Side-chain replacements in an antibody Fv against CcmK4

The target was the carboxysome shell protein CcmK4 from Synechocystis sp.: SAQSAVGSIETIGFPGILAAADAMVKAGRITIVGYIRAGSARFTLNIRGDVQEVKTAMAAGIDAINRTEGADVKTWVIIPRPHENVVAVLPIDFSPEVEPFREAAEGLNRR

The starting Fv, numbered sequentially along each chain (H: heavy, L: light, target residues unprefixed), was: VH: QVQLQESGPGLVKPSQTLSLTCSFSGFSLSTIGIGIGWIRQPSGKGLEWLAYIKYDDEKYYNPSLKSRLTISKDTSKNQVSLKITSVTAADTAVYFCAREKTRALQYWGQGTLVTVSS VL: DIQMTQSTSSLSASVGDRVTITCRASQRIGFNLAWYQQKPGKAVKLLIYYAFIRKSGVPSRFSGSGSGTDYTLTISSLQQEDFATYFCQQIEELPRTFGQGTKLEIK

The predicted pose of the binder on its target:
Amino acid sequence: SAQSAVGSIETIGFPGILAAADAMVKAGRITIVGYIRAGSARFTLNIRGDVQEVKTAMAAGIDAINRTEGADVKTWVIIPRPHENVVAVLPIDFSPEVEPFREAAEGLNRR
Amino acid sequence: QVQLQESGPGLVKPSQTLSLTCSFSGFSLSTIGIGIGWIRQPSGKGLEWLAYIKYDDEKYYNPSLKSRLTISKDTSKNQVSLKITSVTAADTAVYFCAREKTRALQYWGQGTLVTVSS
Amino acid sequence: DIQMTQSTSSLSASVGDRVTITCRASQRIGFNLAWYQQKPGKAVKLLIYYAFIRKSGVPSRFSGSGSGTDYTLTISSLQQEDFATYFCQQIEELPRTFGQGTKLEIK
């Protein structure tokens, strides 16, 4: 598996993060592994997958936010191979509740 | 359709104030996340970012122009204005306005030529 | 201020060629780079932002890459309408500075 990359994107507004999340999972073979709600209507979405799939998904997500009135992309990052110590501490690892979606993204490769 | 159009005086004498207006349609400057920026291009030269004004009235200026710039907006008229005081021949350029979102200038006007000549 | 350098001021190429235009930042700017196309008498067009994200409506033959200080814009099969001047811009910090431009001319 090439499940080594992490993408993280922060937006203003819930409609923006909703649009980004949907666009990302449709555009790339990635798994959403979490989101973080911060003050001032800021939301962060974390995705995992192969680095090229994460890049594709991030592009689709950023574009979706840009097309959503009232939403704004505040920041984002792609780290191709996050260190295991980073994965152990930050909320960017797979959890039992997302594992079925990891398997769908990796194993089935849609027919 | 997003459209922007610059208007200006064409010719300005040295030491005078240059006033530019950006008229736009297809969006509102009150929409979260957007702004309007001004960029200029002297003949045969590169592009120089001048100023931005954001939806929340935050204003940013190129420090190299040392407070000669004033940017303002009239949201009800869908207009943004830029003033440049104490102009010289170095201010001769094509002036563009553009809509900014996600830090990039997504849509630009056609530009308006301003010549500073005595 | 971050200086952006496009070391090539002009390139000659033929329709159908693969063309690469380069841009270098004076410090690391990550993915914070945009590419623009300028033709005489026409509005400037955004092609690529965040180094690799193609703006909606831009033909798929345009692509961008880079993530540190060195960036490229690639046109995979040059078309007649692609002869223009191309500028990079850093979008990491204010002021948003531009490269000097690379003019793409018919060979």

All structures and binding changes described here were computational predictions, not experimental observations.

Trial 1 combined H:E100I with L:I53V, and the predicted outcome was better engagement of the target. In CDR-H3, neither the glutamate nor the isoleucine at H:100 kept up a contact with the target. In CDR-L2, L:V53 lay against the helix residues A59 and I62, as the isoleucine had. Nearby, L:Y49 gained a hydrogen bond to D63 and L:F52 came to rest on A59. The shorter valine may have let its neighbors settle against the helix, although this trial did not separate the two replacements. Both were carried forward in the new parent, the best design so far.

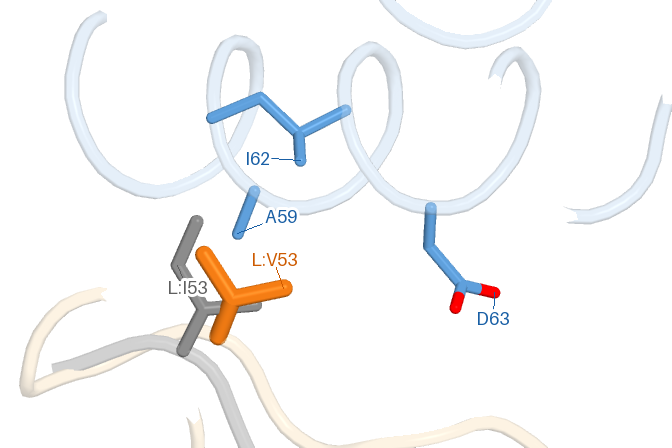
L:I53V beside A59, I62 and D63, with the old side chain in gray, the new one in orange and the target residues in blue. In every panel, a dashed line is a polar contact in that particular model; the description keeps to bonds found in a majority of the models.

In trial 2, H:I32Y with H:K101V was predicted to disfavor complex formation strongly relative to the parent. H:I32 in CDR-H1 had only grazed G70, A71 and D72, while H:K101 in CDR-H3 had hydrogen-bonded to the backbone of N66, T68 and A71. The variant could not be placed reliably on the target. Valine has neither the reach nor the amino group for those bonds, which offered a likely explanation, but the bulkier tyrosine could also have contributed. The parent was kept.

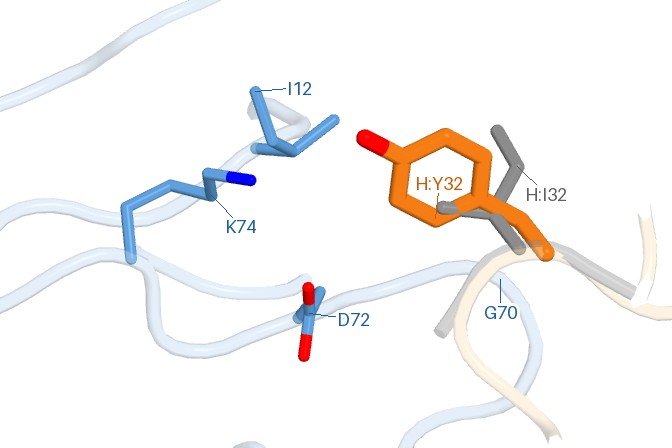
H:I32Y with target residues I12, G70, D72 and K74.

In the L:Y50V and L:S56D variant of trial 3, the modelled interaction was greatly weakened. Both positions were in CDR-L2. L:Y50 had rested on I62 and W76, bridging the target's helix and strand, and L:S56 had leaned on R67 while making a backbone hydrogen bond to D63. No dependable structure emerged for the variant. Valine was probably too short to cover the same surface, and aspartate may have been repelled by D63 despite the nearby R67. Neither replacement was retained.

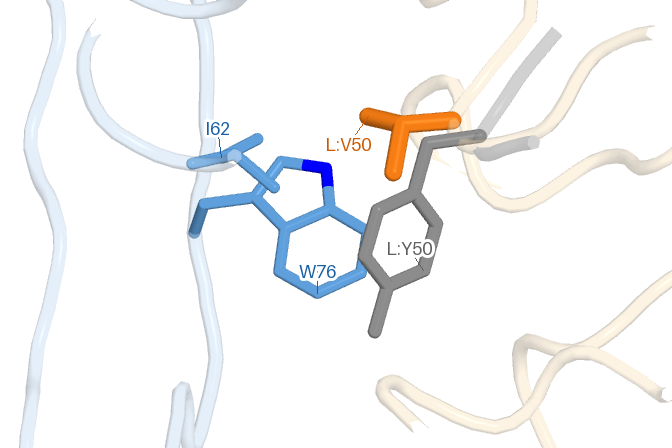
L:Y50V with target residues I62 and W76.

With L:Y49N and L:V53W present in trial 4, the binder's hold was expected to loosen sharply. The framework residue L:Y49 had lain against I62 and N66 and hydrogen-bonded to D63 and N66, while L:V53 had sat on A59 and I62. The new complex was too uncertain to read contacts from. Asparagine can form hydrogen bonds but lacks the ring and length of tyrosine, and tryptophan may have been too large for the space beside the helix. The parent stayed as it was.

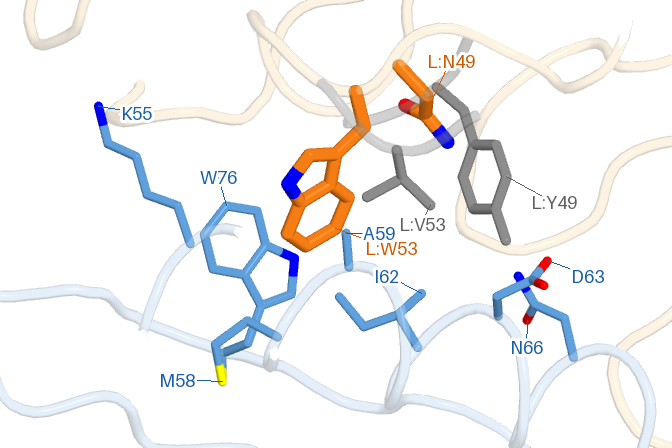
L:V53W and L:Y49N with target residues including A59, I62, D63 and N66.

After H:G33N and H:K101H in trial 5, computed binding moved far below that of the parent. H:G33 in CDR-H1 had made only a glancing contact with D72, and H:K101 had reached the target backbone at N66, T68 and A71. The model found no convincing arrangement for the variant. Histidine, like valine earlier, probably could not stand in for the long, flexible lysine, while adding a side chain at the glycine may have crowded or reshaped CDR-H1. Both replacements were dropped.

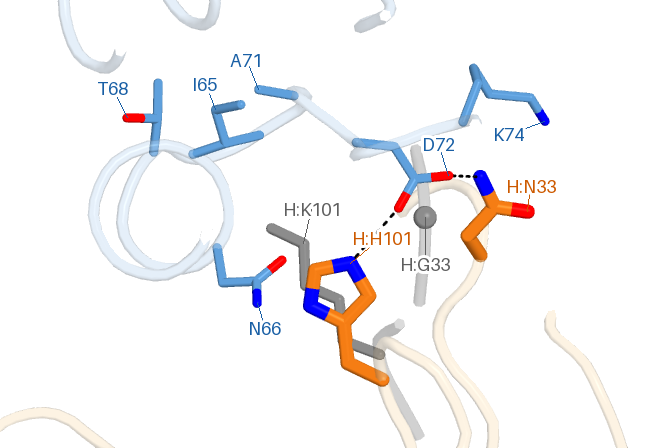
H:K101H and H:G33N with target residues including N66, T68, A71 and D72.

Trial 6 made the single CDR-L2 replacement L:F52Y, and predicted binding was about the same as the parent's. The tyrosine covered K55, A59 and W76 just as phenylalanine had, and added a hydrogen bond to the backbone of K55. Elsewhere, L:Y49 lost its bond to D63, and H:K54 came close to the like charge of K74. These changes may have cancelled out, so a new hydrogen bond did not amount to a better design. The parent kept L:F52.

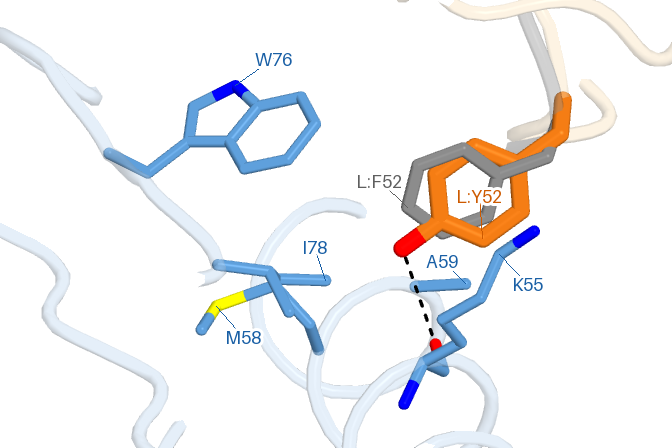
L:F52Y with target residues K55, M58, A59, W76 and I78.

The computed outcome of L:F52W with L:L94D in trial 7 was a loss of engagement. Tryptophan still touched A59 and W76 but exchanged K55 for I78. Position L:94 in CDR-L3 had no lasting target contact as either leucine or aspartate. H:T31 gained packing and a hydrogen bond with E69, which evidently did not compensate. The larger ring may have fitted less well between helix and strand, though an indirect effect of the new charge could not be excluded. The parent was unchanged.

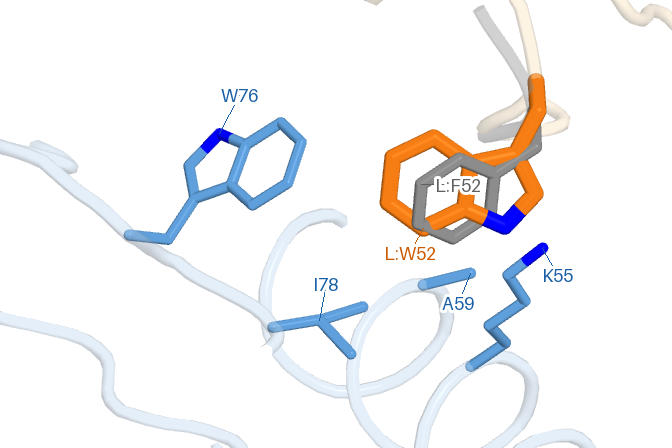
L:F52W with target residues K55, A59, W76 and I78.

In trial 8, L:F31V with L:Y49A appeared in the model to disfavor complex formation. In CDR-L1, L:F31 had rested on W76, whereas valine touched K55 instead. Alanine at L:49 kept none of the tyrosine's contacts with I62, D63 and N66. The whole Fv shifted: H:K101 lost its bonds to the backbone of N66 and A71, H:T102 no longer packed against N66, and H:K54 approached the like-charged K74. New contacts with D72, from H:I32 and H:Y55, did not make up the difference. One or both rings seemed to help set the binder's orientation, and both stayed in the parent.

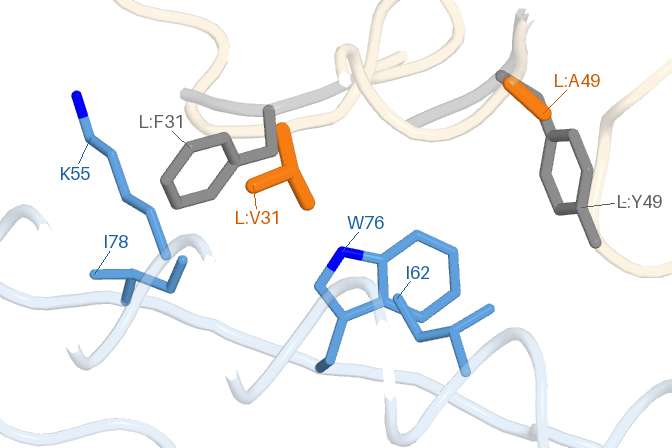
L:F31V and L:Y49A with target residues K55, I62, W76 and I78, the old binder laid onto the new pose.

In the L:F52M and L:V53F variant of trial 9, the predicted interaction was much weaker. In the parent, these neighbors had together covered K55, A59, I62 and W76, but the variant's placement was unreliable. The replacements removed the ring from L:52 and put one at L:53, directly against the helix. As with tryptophan at that position, crowding was plausible but was not tested alone. The variant was set aside.

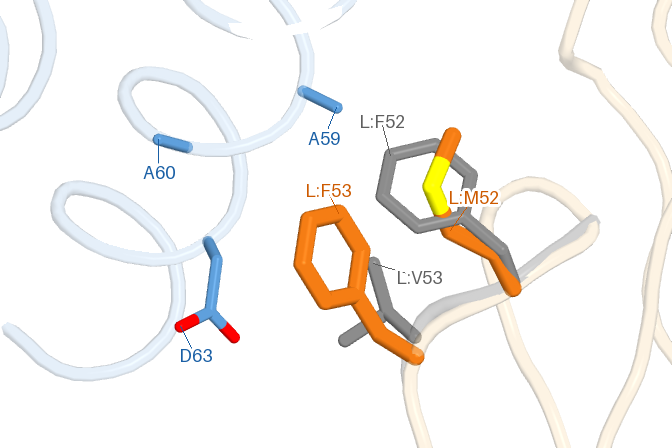
L:V53F and L:F52M with target residues A59, A60 and D63, the old binder laid onto the new pose.

Once H:T102N and L:F31I were introduced in trial 10, the binder's grip was predicted to loosen greatly. H:T102 in CDR-H3 had hydrogen-bonded to N66 and nestled against N66 and V73, and L:F31 had contacted W76. There was no trustworthy model of the new contacts. The longer asparagine may have fitted poorly beside N66, and isoleucine offered W76 no aromatic ring. The parent was retained.

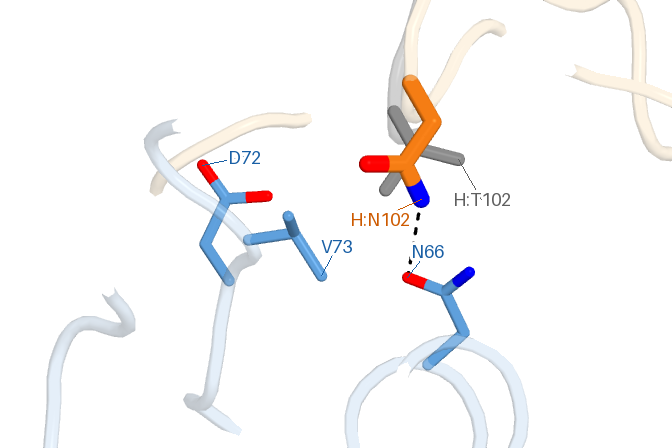
H:T102N with target residues N66, D72 and V73.

Per the model, binding after L:F31Y in trial 11 moved slightly upward. Tyrosine lay against W76 as phenylalanine had, preserving the aromatic pairing that valine and isoleucine could not supply. Its hydroxyl formed no new bond to the target, so the contacts did not explain the small gain. This variant became the parent.

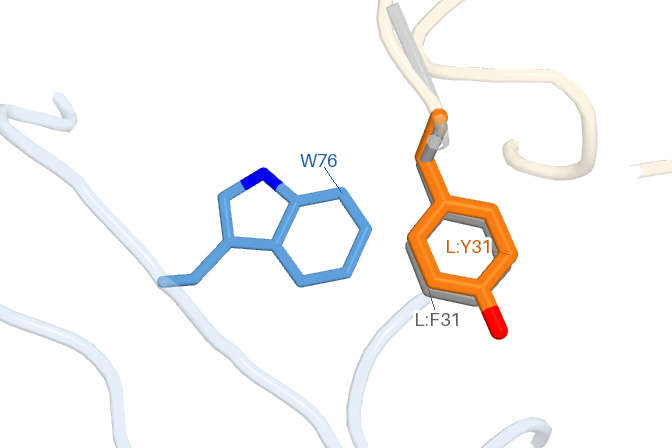
L:F31Y with target residue W76.

Trial 12 paired H:T102S with H:Q106N, both in CDR-H3, and was predicted to bind more tightly than the parent. Serine kept the hydrogen bond to N66 but gave up threonine's packing against N66 and V73. H:Q106 had only brushed N66, and asparagine made no stable contact. H:I32 gained packing against D72, while H:K101 lost its bond to the T68 backbone and L:Y49 stopped packing against N66. Smaller side chains may have eased the fit around N66, but the contacts gave no clear reason for the gain. Both replacements passed into the new parent.

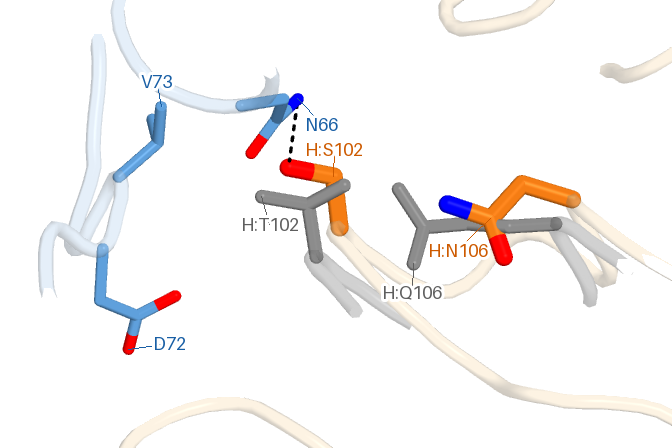
H:T102S and H:Q106N with target residues N66, D72 and V73.

Trial 13 restored two starting residues through H:S102T and L:V53I, and the modelled outcome was a large loss of engagement. Threonine touched V73 but lacked the hydrogen bond to N66 that serine had made. Isoleucine met A59 and I62 as valine had, yet L:F52 came off A59 and L:S56 lost its backbone bond to D63. H:I32 moved from D72 to G70, and L:Y31 picked up K55. Each replacement added only one carbon, which suggested little spare room at one or both sites. The parent stood.

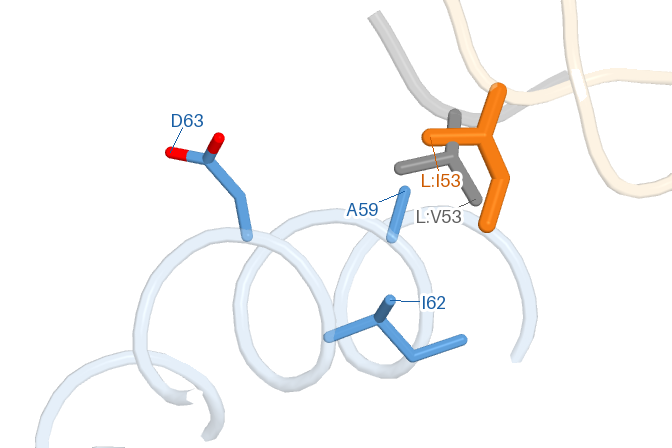
L:V53I with target residues A59, I62 and D63.

Relative to the parent, H:I34M with H:S102H in trial 14 was computed to disfavor complex formation heavily. H:I34 in CDR-H1 had made no persistent target contact, whereas H:S102 had bonded to N66. The variant settled into no credible binding mode. A histidine ring was probably hard to fit where serine had sat, and methionine could have disturbed the Fv's own packing. Neither was carried forward.

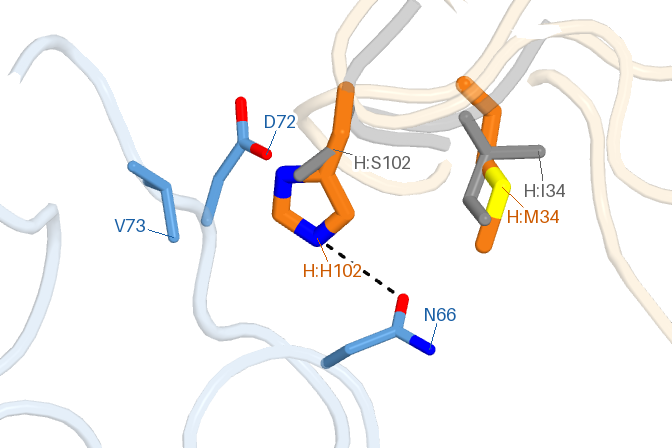
H:S102H and H:I34M with target residues N66, D72 and V73.

In the L:Y50E and L:R54Y variant of trial 15, the interaction was predicted to be severely weakened. L:Y50 had spanned I62 and W76, while L:R54, also in CDR-L2, had only skimmed D63. The variant's position on the target remained unresolved. Glutamate would have brought a charge to a hydrophobic patch, and losing arginine may have removed some attraction to D63. Together with trial 3, this pointed to a need for the ring at L:50, although neither trial changed it alone. The parent was kept.

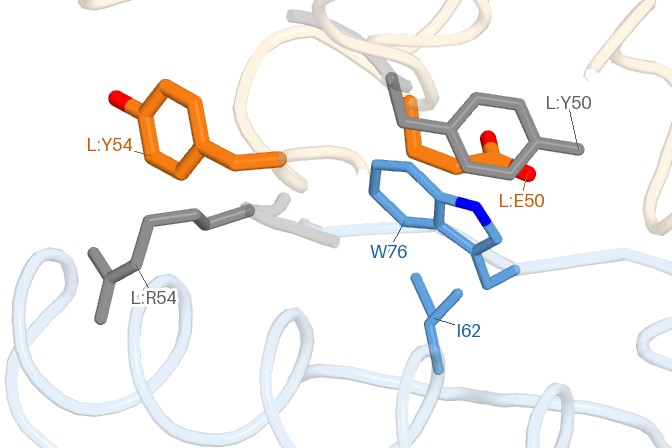
L:Y50E and L:R54Y with target residues I62 and W76.

With L:V53I alone in trial 16, the binder's hold was expected to loosen. Isoleucine again contacted A59 and I62, and again L:F52 left A59 and L:S56 lost its bond to D63. H:I32 traded D72 for G70, L:Y31 reached K55, and H:K54 drew near the like charge of K74. This isolated a preference for valine, apparently because the extra carbon disturbed the seating of the rest of CDR-L2. The loss was smaller than in trial 13, implying that threonine at H:102 had added to the damage there. The parent kept L:V53.

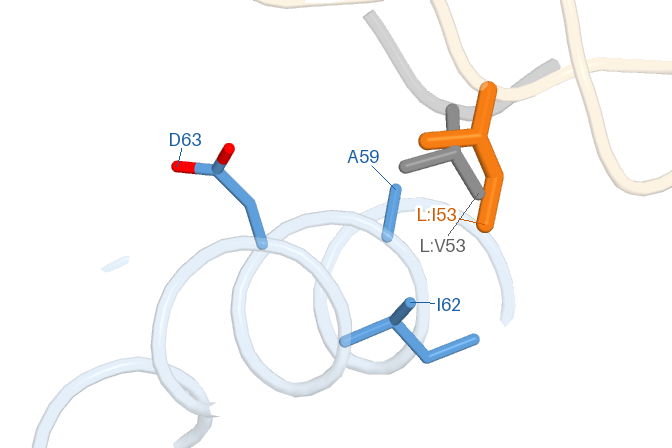
L:V53I alongside target residues A59, I62 and D63.

After H:S102H and L:V53Q in trial 17, predicted binding fell far below the parent's. The serine had bonded to N66 and the valine had fitted against A59 and I62, but no reliable complex was obtained with their replacements. Both new side chains were larger, and glutamine also presented a polar amide to a nonpolar part of the helix. Either could have accounted for the result, and neither was adopted.

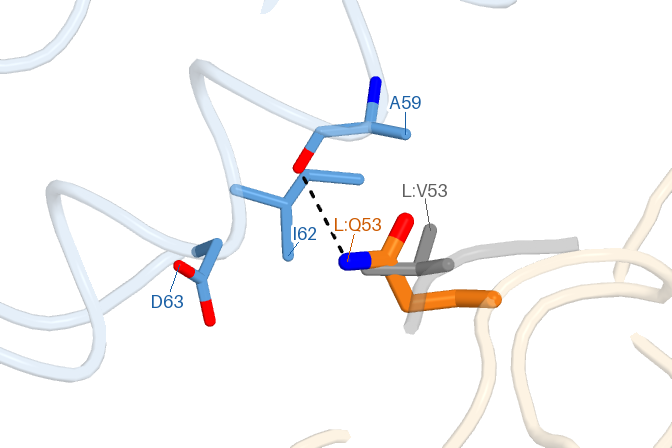
L:V53Q with target residues A59, I62 and D63.

The best design overall was the parent established in trial 12, carrying H:E100I, H:T102S, H:Q106N, L:F31Y and L:I53V. It was predicted to bind far better than the starting Fv, with moderate confidence in the modelled interface.

Its sequence was: VH: QVQLQESGPGLVKPSQTLSLTCSFSGFSLSTIGIGIGWIRQPSGKGLEWLAYIKYDDEKYYNPSLKSRLTISKDTSKNQVSLKITSVTAADTAVYFCARIKSRALNYWGQGTLVTVSS VL: DIQMTQSTSSLSASVGDRVTITCRASQRIGYNLAWYQQKPGKAVKLLIYYAFVRKSGVPSRFSGSGSGTDYTLTISSLQQEDFATYFCQQIEELPRTFGQGTKLEIK

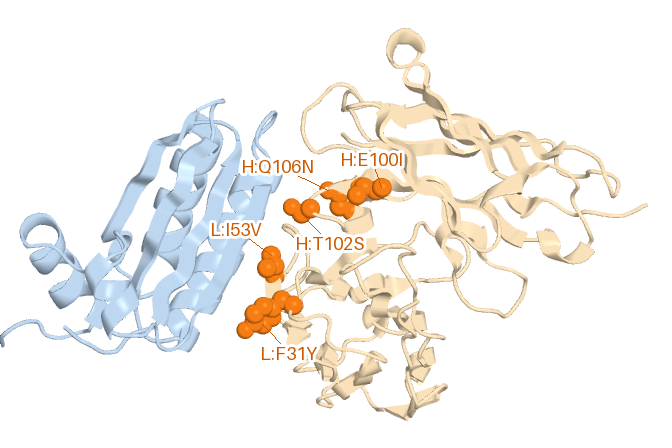
The whole final complex, with the target in pale blue, the binder in pale orange and the side chains that differ from the start as orange spheres.

Overall, the predictions favored light-chain aromatic rings over the surface formed by K55, A59, I62 and W76. That meant tyrosine at L:50, phenylalanine or tyrosine at L:52, and tyrosine slightly ahead of phenylalanine at L:31. Along the helix, they favored a compact valine at L:53, with L:Y49 covering I62 and bonding to D63 and N66, and L:S56 meeting D63 and R67. On the heavy chain, they favored a long hydrogen-bond donor, H:K101, reaching the A71 backbone, and a small hydroxyl residue, H:S102, bonding to N66, while H:I32 rested on I12 and D72.

The changes to avoid were added bulk at L:53 or H:102, a shorter side chain at H:101, and loss of the ring at L:31, L:49, L:50 or L:52. Of these, only the cost of isoleucine at L:53 was isolated by a single replacement, and the rest were inferred from paired ones.